# Substitutions in a minibinder against a bacterial metal-binding protein

A cysteine in a loop, just ahead of a helix, marks the site considered here on a metal-binding protein from Pseudomonadota. The site is unusually rich in sulfur, with further cysteines and a stretch of loop studded with methionines.

Target sequence: MKTMITTLFAALAGLQALAEPTPIDVYKTSTCGCCTAWMSHLGEEGFAPNGRDVEYDALTRFKQHSGVTPSLASCHTARIAGYVIEGHVPAQDIRRLLETRPEAIGLAVPQMPLGSPGMEMGDSRDAFDVLLIRADGSSEVFASYPAN

Starting minibinder, 94 residues: SKERRMRIIIKALKEIARLMKEEGNSDSFEFLLQNVNLSKEQKEILLKFKDDPDADVSDEELEKFSKKKLERTAIKFFAYYGLKGVFEKIMKEQ

Folding the sequences together gives this model.
């Protein structure tokens, strides 16, 4: 009886650990609706987004200290597992980043391309790239999404 | 007409700028504007709305925009506020 109860408890704890979503801290201004929509996309994809409302100047400073240059900037800056995630990056690309763990600062989708996660407007989509941000500030294409 | 639709889009952008200013969030207007696909000159014209949502846009200034780029810029501002449906209604009345 004691062994069976211990085994059941361990199994339940294991199930809870397997079900725990990966946390992402998302820094944004309080009025950013597209940021909230992006966070919903992440939640649906198994992440645990935490919104952290900051003033505009604090967000700008956070981007600068995170290695996000003006050419890479979007409406929000997030952090996960030591990586920076700038803008409307699809969850599948974040997942691939975490699986491969390249030596990099993180990922960026500059600006707010129409049809990127959180920027959906009908069936329309801008072409956009997900960029890998290297430690030296250079970037390379990590994934590409064609216009439709 | 193309000019008429562009004037409606300008009016919509001015209303977003007014909303941001009333919320004490005018810096977000400038941030969004720096993060759209417009030329520096085009951004400077629209940046007038940050501090003065009633700022005028002359016919000469308006001619510097393409309707498509201006419309896509406005969509991004409305999407930022979660108001995509409102913008769609505004454009449908045309």
């Amino acid at each position: 009886m004691k062994t069976m109860i211990t085994t059941l408890f361990a199994a339940l704890a294991g199930l809870q650990a397997l079900a725990e979503p990966t946390p992402i801290d998302v820094y944004k201004t309080s009025t950013c609706g597209c940021c909230t929509a992006w966070m919903s996309h992440l939640g649906e994809e198994g992440f645990a987004p935490n919104g952290r409302d900051v003033e505009y100047d604090a967000l700008t400073r956070f981007k600068q200290h995170s290695g996000v240059t003006p050419s890479l900037a979007s409406c929000h800056t997030a952090r996960i597992a030591g990586y920076v995630i700038e803008g409307h990056v699809p969850a599948q690309d974040i997942r691939r980043l975490l699986e491969t763990r390249p030596e990099a600062i993180g990922l960026a989708v500059p600006q707010m391309p129409l049809g990127s996660p959180g920027m959906e407007m009908g069936d329309s989509r801008d072409a956009f790239d997900v960029l890998l941000i290297r430690a030296d500030g250079s970037s390379e294409v990590f994934a590409s999404y064609p216009a439709n | 007409s193309k000019e008429r639709r562009m004037r409606i889009i300008i009016k919509a952008l001015k209303e977003i700028a007014r909303l941001m200013k009333e919320e004490g969030n005018s810096d977000s207007f400038e941030f969004l504007l720096q993060n759209v696909n417009l030329s520096k000159e085009q951004k400077e014209i629209l940046l007038k709305f940050k501090d003065d949502p009633d700022a005028d846009v002359s016919d000469e200034e308006l001619e510097k925009f393409s309707k498509k780029k201006l419309e896509r810029t406005a969509i991004k501002f409305f999407a930022y506020y979660g108001l995509k449906g409102v913008f769609e209604k505004i454009m449908k009345e045309q």

Every structure and binding effect described here was computed, not measured.

In the starting model, binder helix 2 lay against target T31, Y56, S74, C75, Q111 and M112. Helix 5 reached the target's C32 and C34 and the loop bearing L114, M119 and M121, which helix 6 also touched. Each variant was built on the best design so far, called the reference, and compared with it. Substitutions always refer to the binder.

## E88Q

E88Q was predicted to be a roughly neutral change. In helix 6, glutamate and glutamine both rested against target M121, suggesting that this contact did not need a charge. Binder Y80 lost its packing with target T31 at no evident cost. The starting design remained the reference.

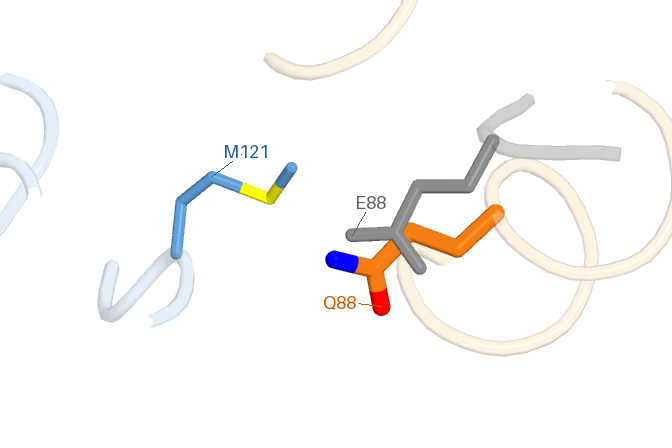
E88Q beside target M121, with the old side chain in gray, the new one in orange and target residues in blue. In every panel, a dashed line is a polar contact in that particular model; the description keeps to bonds found in a majority of the models.

## A79L

With A79L, the complex was predicted to be more stable. The alanine in helix 5 had touched only target M119, whereas leucine reached M121 too and formed a backbone hydrogen bond with C34. Binder F87 also met M121, although binder I75 and K84 lost packing with target L114 and E120, respectively. Leucine probably filled nonpolar space beside the methionines that alanine had left empty. This variant became the reference.

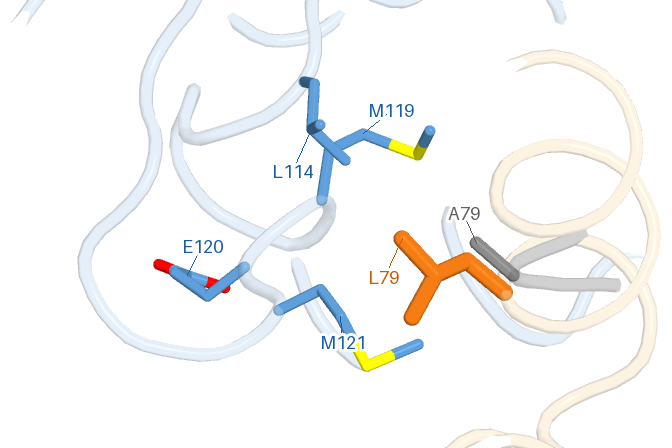
A79L with target L114, M119, E120 and M121.

## E88Y

The modelled binding of E88Y was judged equivalent to that of the reference. Tyrosine lay against target M121 just as glutamate had, and its ring found no new partner. With acid, amide and aromatic side chains faring alike, this helix 6 position appeared permissive. E88 was kept.

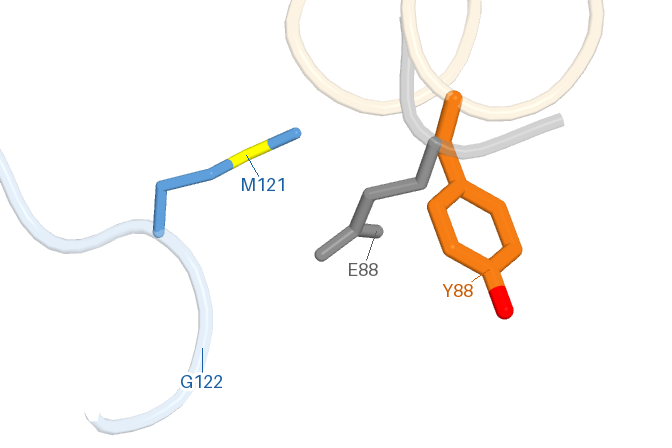
E88Y near target M121 and G122.

## I75Q

The affinity of I75Q was estimated to be close to that of the reference. Isoleucine in helix 5 touched target M121, and the longer glutamine reached L114 as well. The extra contact may have been offset by placing a polar amide against nonpolar side chains. The substitution was not retained.

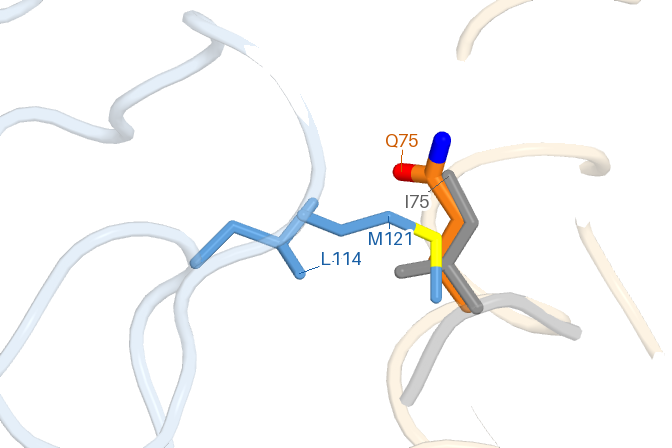
I75Q with target L114 and M121.

## F31Y

With F31Y, the complex was predicted to form less readily. Phenylalanine in helix 2 had nestled against target Y56, S74 and C75. Tyrosine stayed against Y56 and C75 and hydrogen-bonded to the backbone of S74 and C75. A hydroxyl must shed water and find room to make such bonds, and here that may have cost more than they returned. F31 stayed.

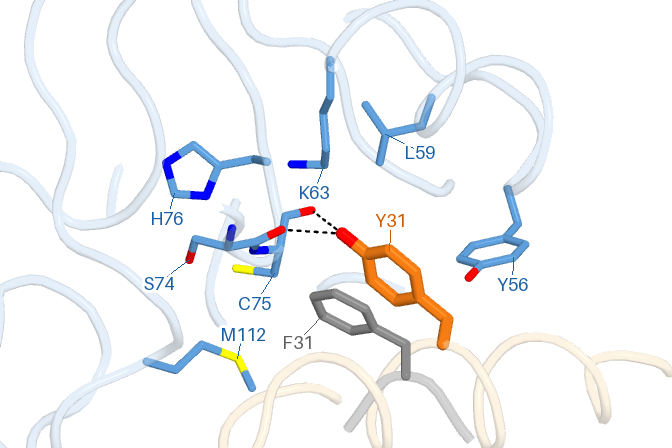
F31Y among target residues including Y56, S74 and C75.

## Y81F

Y81F was expected to be neutral for binding. The tyrosine in helix 5 only grazed target T31 and G33. Phenylalanine settled against T31, while binder F87 lost contact with target M121. The hydroxyl seemed to contribute little, and the reference was unchanged.

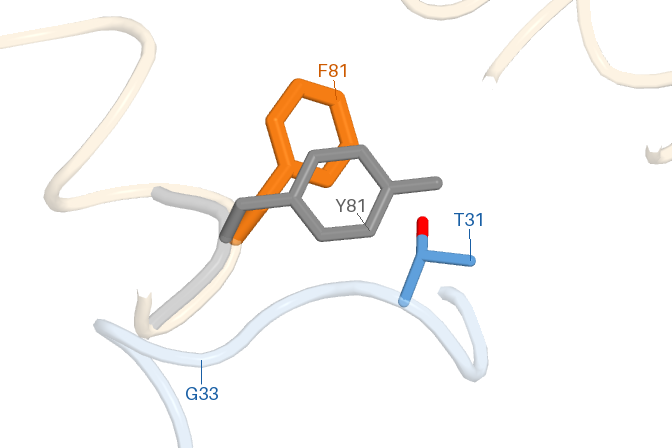
Y81F near target T31 and G33.

## L32I

L32I was also predicted to make little difference. Leucine in helix 2 leaned on target M112, which isoleucine, branching closer to the backbone, scarcely reached. Binder N35 lost its contact with target Q111 too. Neither contact appeared decisive, and L32 was kept.

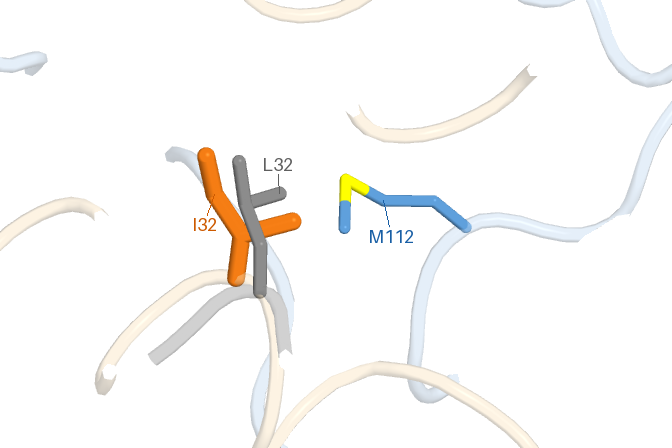
L32I beside target M112.

## Y80L

With Y80L, the modelled complex was less stable. This helix 5 tyrosine hydrogen-bonded to target T29, fitted against C32, C34 and C75, and made backbone hydrogen bonds with G33 and C34. Leucine preserved only the C32 contact and the G33 bond. It probably lacked both the broad face to cover the cysteines and the polar tip to reach T29. The variant was discarded.

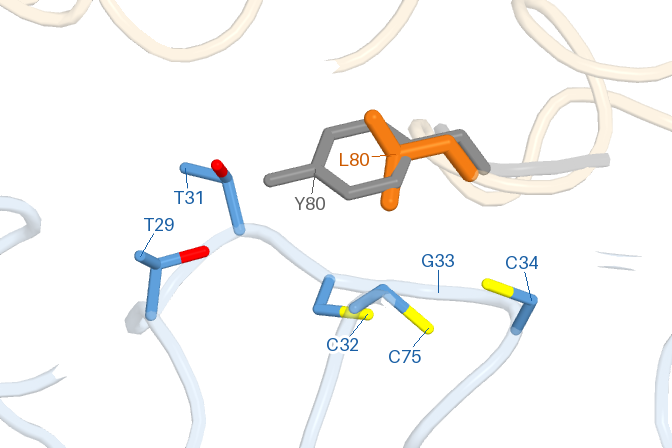
Y80L with target T29, T31, C32, G33, C34 and C75.

## F87Y

F87Y was judged to match the reference in predicted binding. Either ring in helix 6 lay against target M121, and the added hydroxyl gained no hydrogen bond to the target. Binder I75 regained contact with target L114 without an overall benefit. F87 remained.

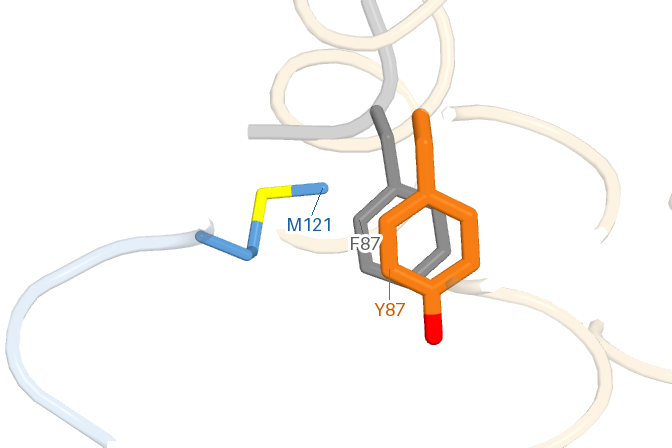
F87Y beside target M121.

## L79F

The estimated affinity of L79F was lower than that of the reference. Phenylalanine kept leucine's contacts with target M119 and M121 and the backbone bond to C34. Around it, however, binder K76 lost target M119, and binder K84 and E88 lost M121, although I75 gained L114. The rigid ring may have been too bulky, nudging its neighbours off the methionines. Leucine, intermediate in size between alanine and phenylalanine, was kept.

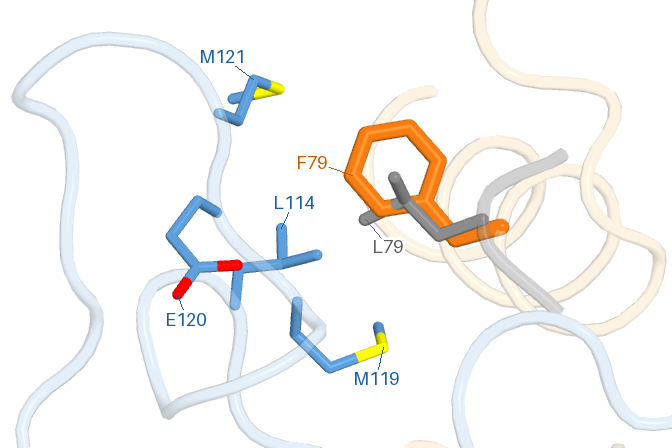
L79F with target L114, M119, E120 and M121.

## N35F

With N35F, the complex was predicted to form more readily. Asparagine in helix 2 had touched only target Q111, while phenylalanine spread across A73, S74, C75, Q111 and M112. Binder I75 and K76 gained contacts with target L114 and M112, respectively, and binder D27 moved away from the like charge of target D57. Binder N25 lost its hydrogen bond to target T31, and F31 its contact with S74. The ring's coverage of a partly empty patch probably outweighed these losses. This variant became the reference.

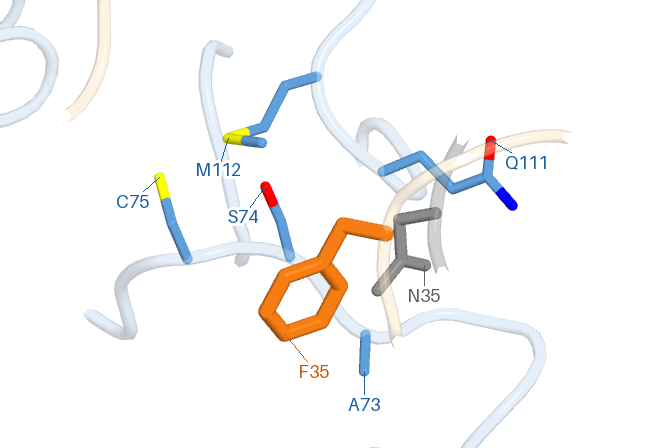
N35F with target A73, S74, C75, Q111 and M112.

## V36I

V36I was predicted to benefit binding. Both valine and isoleucine, in a binder loop, merely brushed target Q111, so direct contact did not explain the result. A salt bridge appeared between binder K76 and target D126, but its part in the gain was uncertain. The substitution was carried into the reference.

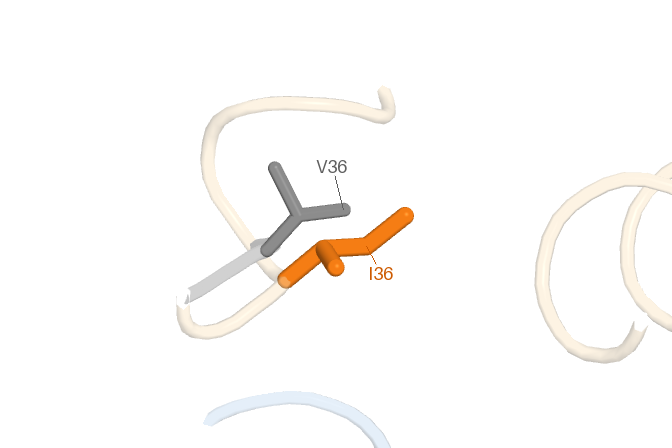
V36I, with no target residue close enough to be drawn.

## F65W/I75M

F65W/I75M was predicted to give a better binder. Position 65, in a loop, had no lasting contact with the target as either residue. In helix 5, methionine touched target L114 and M121, as isoleucine by then did. Binder N25 and S28 came against target T31, and binder R72 gained a hydrogen bond to the backbone of target R125. Flexible methionine may have fitted the nonpolar surface better, or tryptophan may have adjusted the binder's fold, but their effects could not be separated. Both entered the reference.

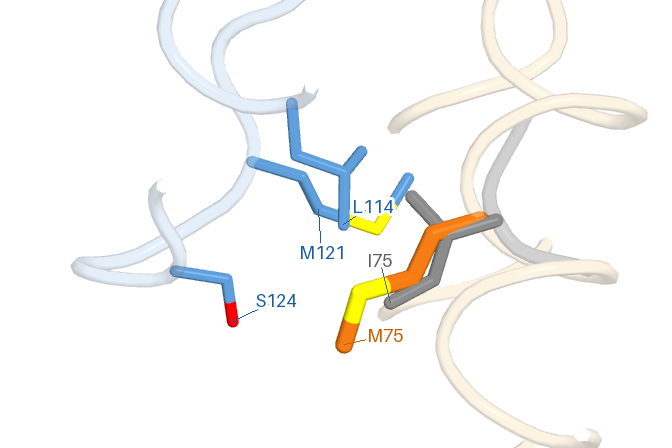
I75M with target L114, M121 and S124.

## F35S/Y80M

With F35S/Y80M, the complex was predicted to be far less stable. In helix 2, serine replaced F35's broad packing and its backbone bond to target M112 with a hydrogen bond to Q111. In helix 5, methionine kept the contact with target C34 and the backbone bond to G33. It lost Y80's hydrogen bonds to T29 and T31 and its packing with T31, C32, C75 and M112. Binder N25 and S28 also lost their contacts. Removing both rings probably hollowed out the interface, though the share of each was unknown. Neither substitution was kept.

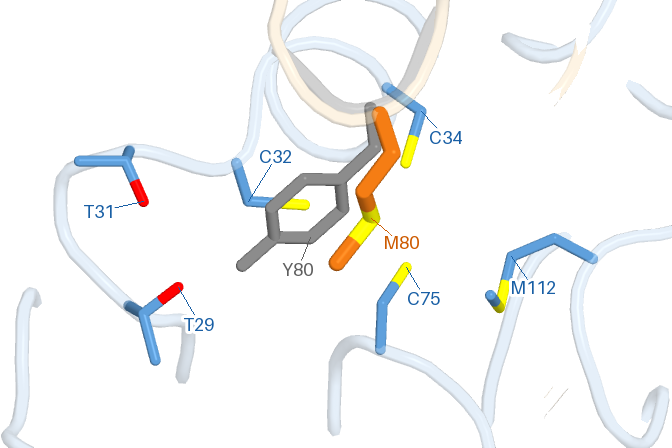
Y80M with target T29, T31, C32, C34, C75 and M112.

## F31Q

The computed binding of F31Q was judged equivalent to that of the reference. F31 now lay against target T29 and Y56, and glutamine retained only Y56. Binder S28 lost target Y56 and F35 lost Q111, while K76 gained M112 and Y80 a backbone bond to C34. With F35 covering S74 and C75, a ring at 31 may have been dispensable. Flexible glutamine might also have avoided the poor fit suspected for tyrosine in the earlier background. F31 stayed.

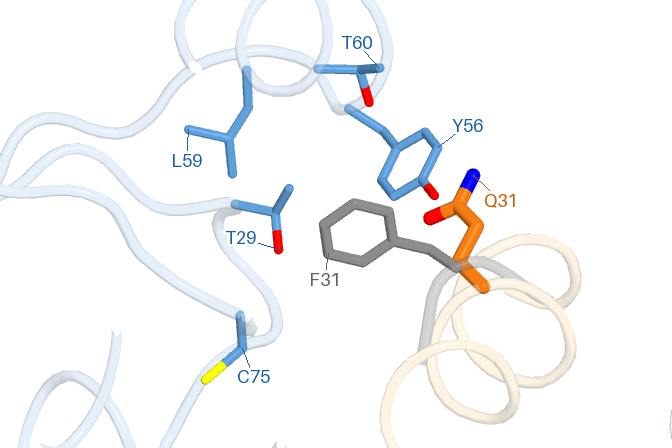
F31Q among target residues including T29, Y56 and C75.

## K76Q

The affinity of K76Q was estimated to be about that of the reference. Both residues in helix 5 lay along target L114 and M119, but glutamine traded the salt bridge with D126 for a hydrogen bond to the backbone of M112. Binder R72 lost its bond to target R125. The salt bridge thus seemed replaceable, and K76 was left in place.

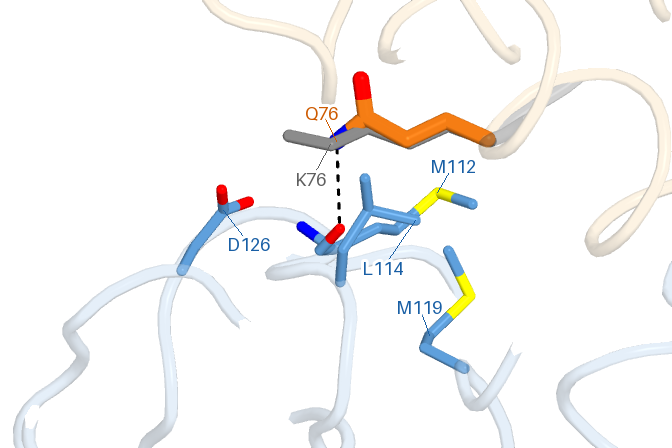
K76Q with target M112, L114, M119 and D126.

## F35P

With F35P, the complex was expected to form less readily. Proline touched target S74 and M112 but gave up A73, C75, Q111 and the backbone bond to M112, and binder N25 lost target T31. Its small ring probably left the patch underfilled, and it may also have distorted helix 2. F35 was retained.

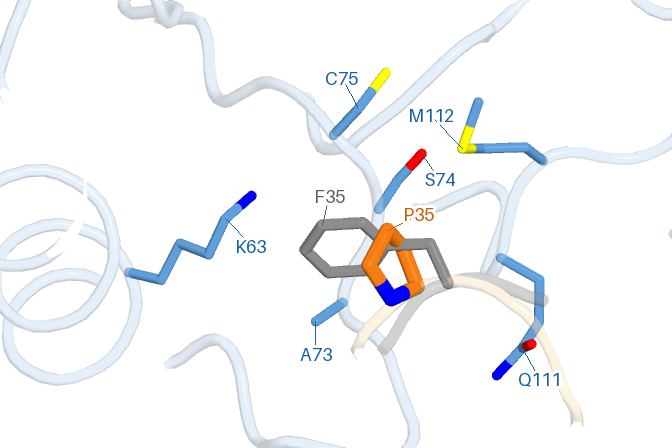
F35P among target residues including A73, S74, C75, Q111 and M112.

## R72A/F87Y

R72A/F87Y was predicted to be neutral for binding. Arginine in helix 5 had lain against target L114, bonded to the backbone of R125 and paired with D126, whereas alanine only just reached L114. Position 87 in helix 6 kept its contact with target M121. Since F87Y alone had been neutral in an earlier background, R72 probably added little, perhaps because water competes well for such polar contacts. The reference stood.

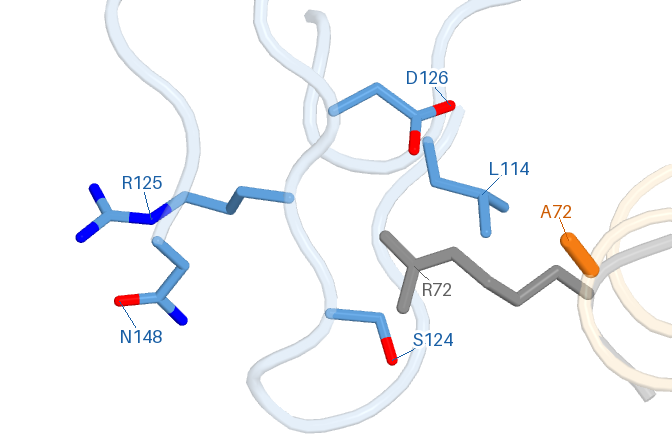
R72A with target L114, S124, R125, D126 and N148.

## The final design

The best design carried N35F/V36I/F65W/I75M/A79L. It was predicted to bind far better than the start, and its interface was modelled with confidence.

Final sequence: SKERRMRIIIKALKEIARLMKEEGNSDSFEFLLQFINLSKEQKEILLKFKDDPDADVSDEELEKWSKKKLERTAMKFFLYYGLKGVFEKIMKEQ

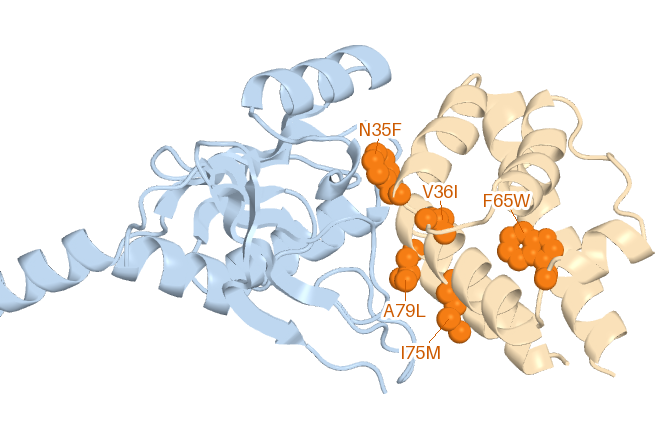
The final complex, with the target in pale blue, the binder in pale orange and side chains that differ from the start as orange spheres.

## What the predictions favor against this target

The predictions favored an interface carried by binder positions 35, 79 and 80. Position 80 suited tyrosine, which covered the target's cysteines and hydrogen-bonded to T29 and T31. Position 35 suited a broad nonpolar ring across target A73, S74, C75, Q111 and M112. Position 79 suited a medium-sized aliphatic side chain against target M119 and M121, with leucine preferred to both alanine and phenylalanine.

Isoleucine at 36 was also favored, for unclear reasons, as was the pair of tryptophan at 65 and methionine at 75. The substitutions tried at 32, 72, 76, 81, 87 and 88 had little predicted effect, as did glutamine at 31 or 75. Either salt bridge to target D126 could be given up, though the two were never removed together.

The changes to avoid, according to the models, were tyrosine at 31, proline at 35, phenylalanine at 79, leucine at 80 and, above all, the joint loss of the rings at 35 and 80. Overall, the predictions rewarded well-fitted cover of the sulfur-rich surface more reliably than additional polar contacts.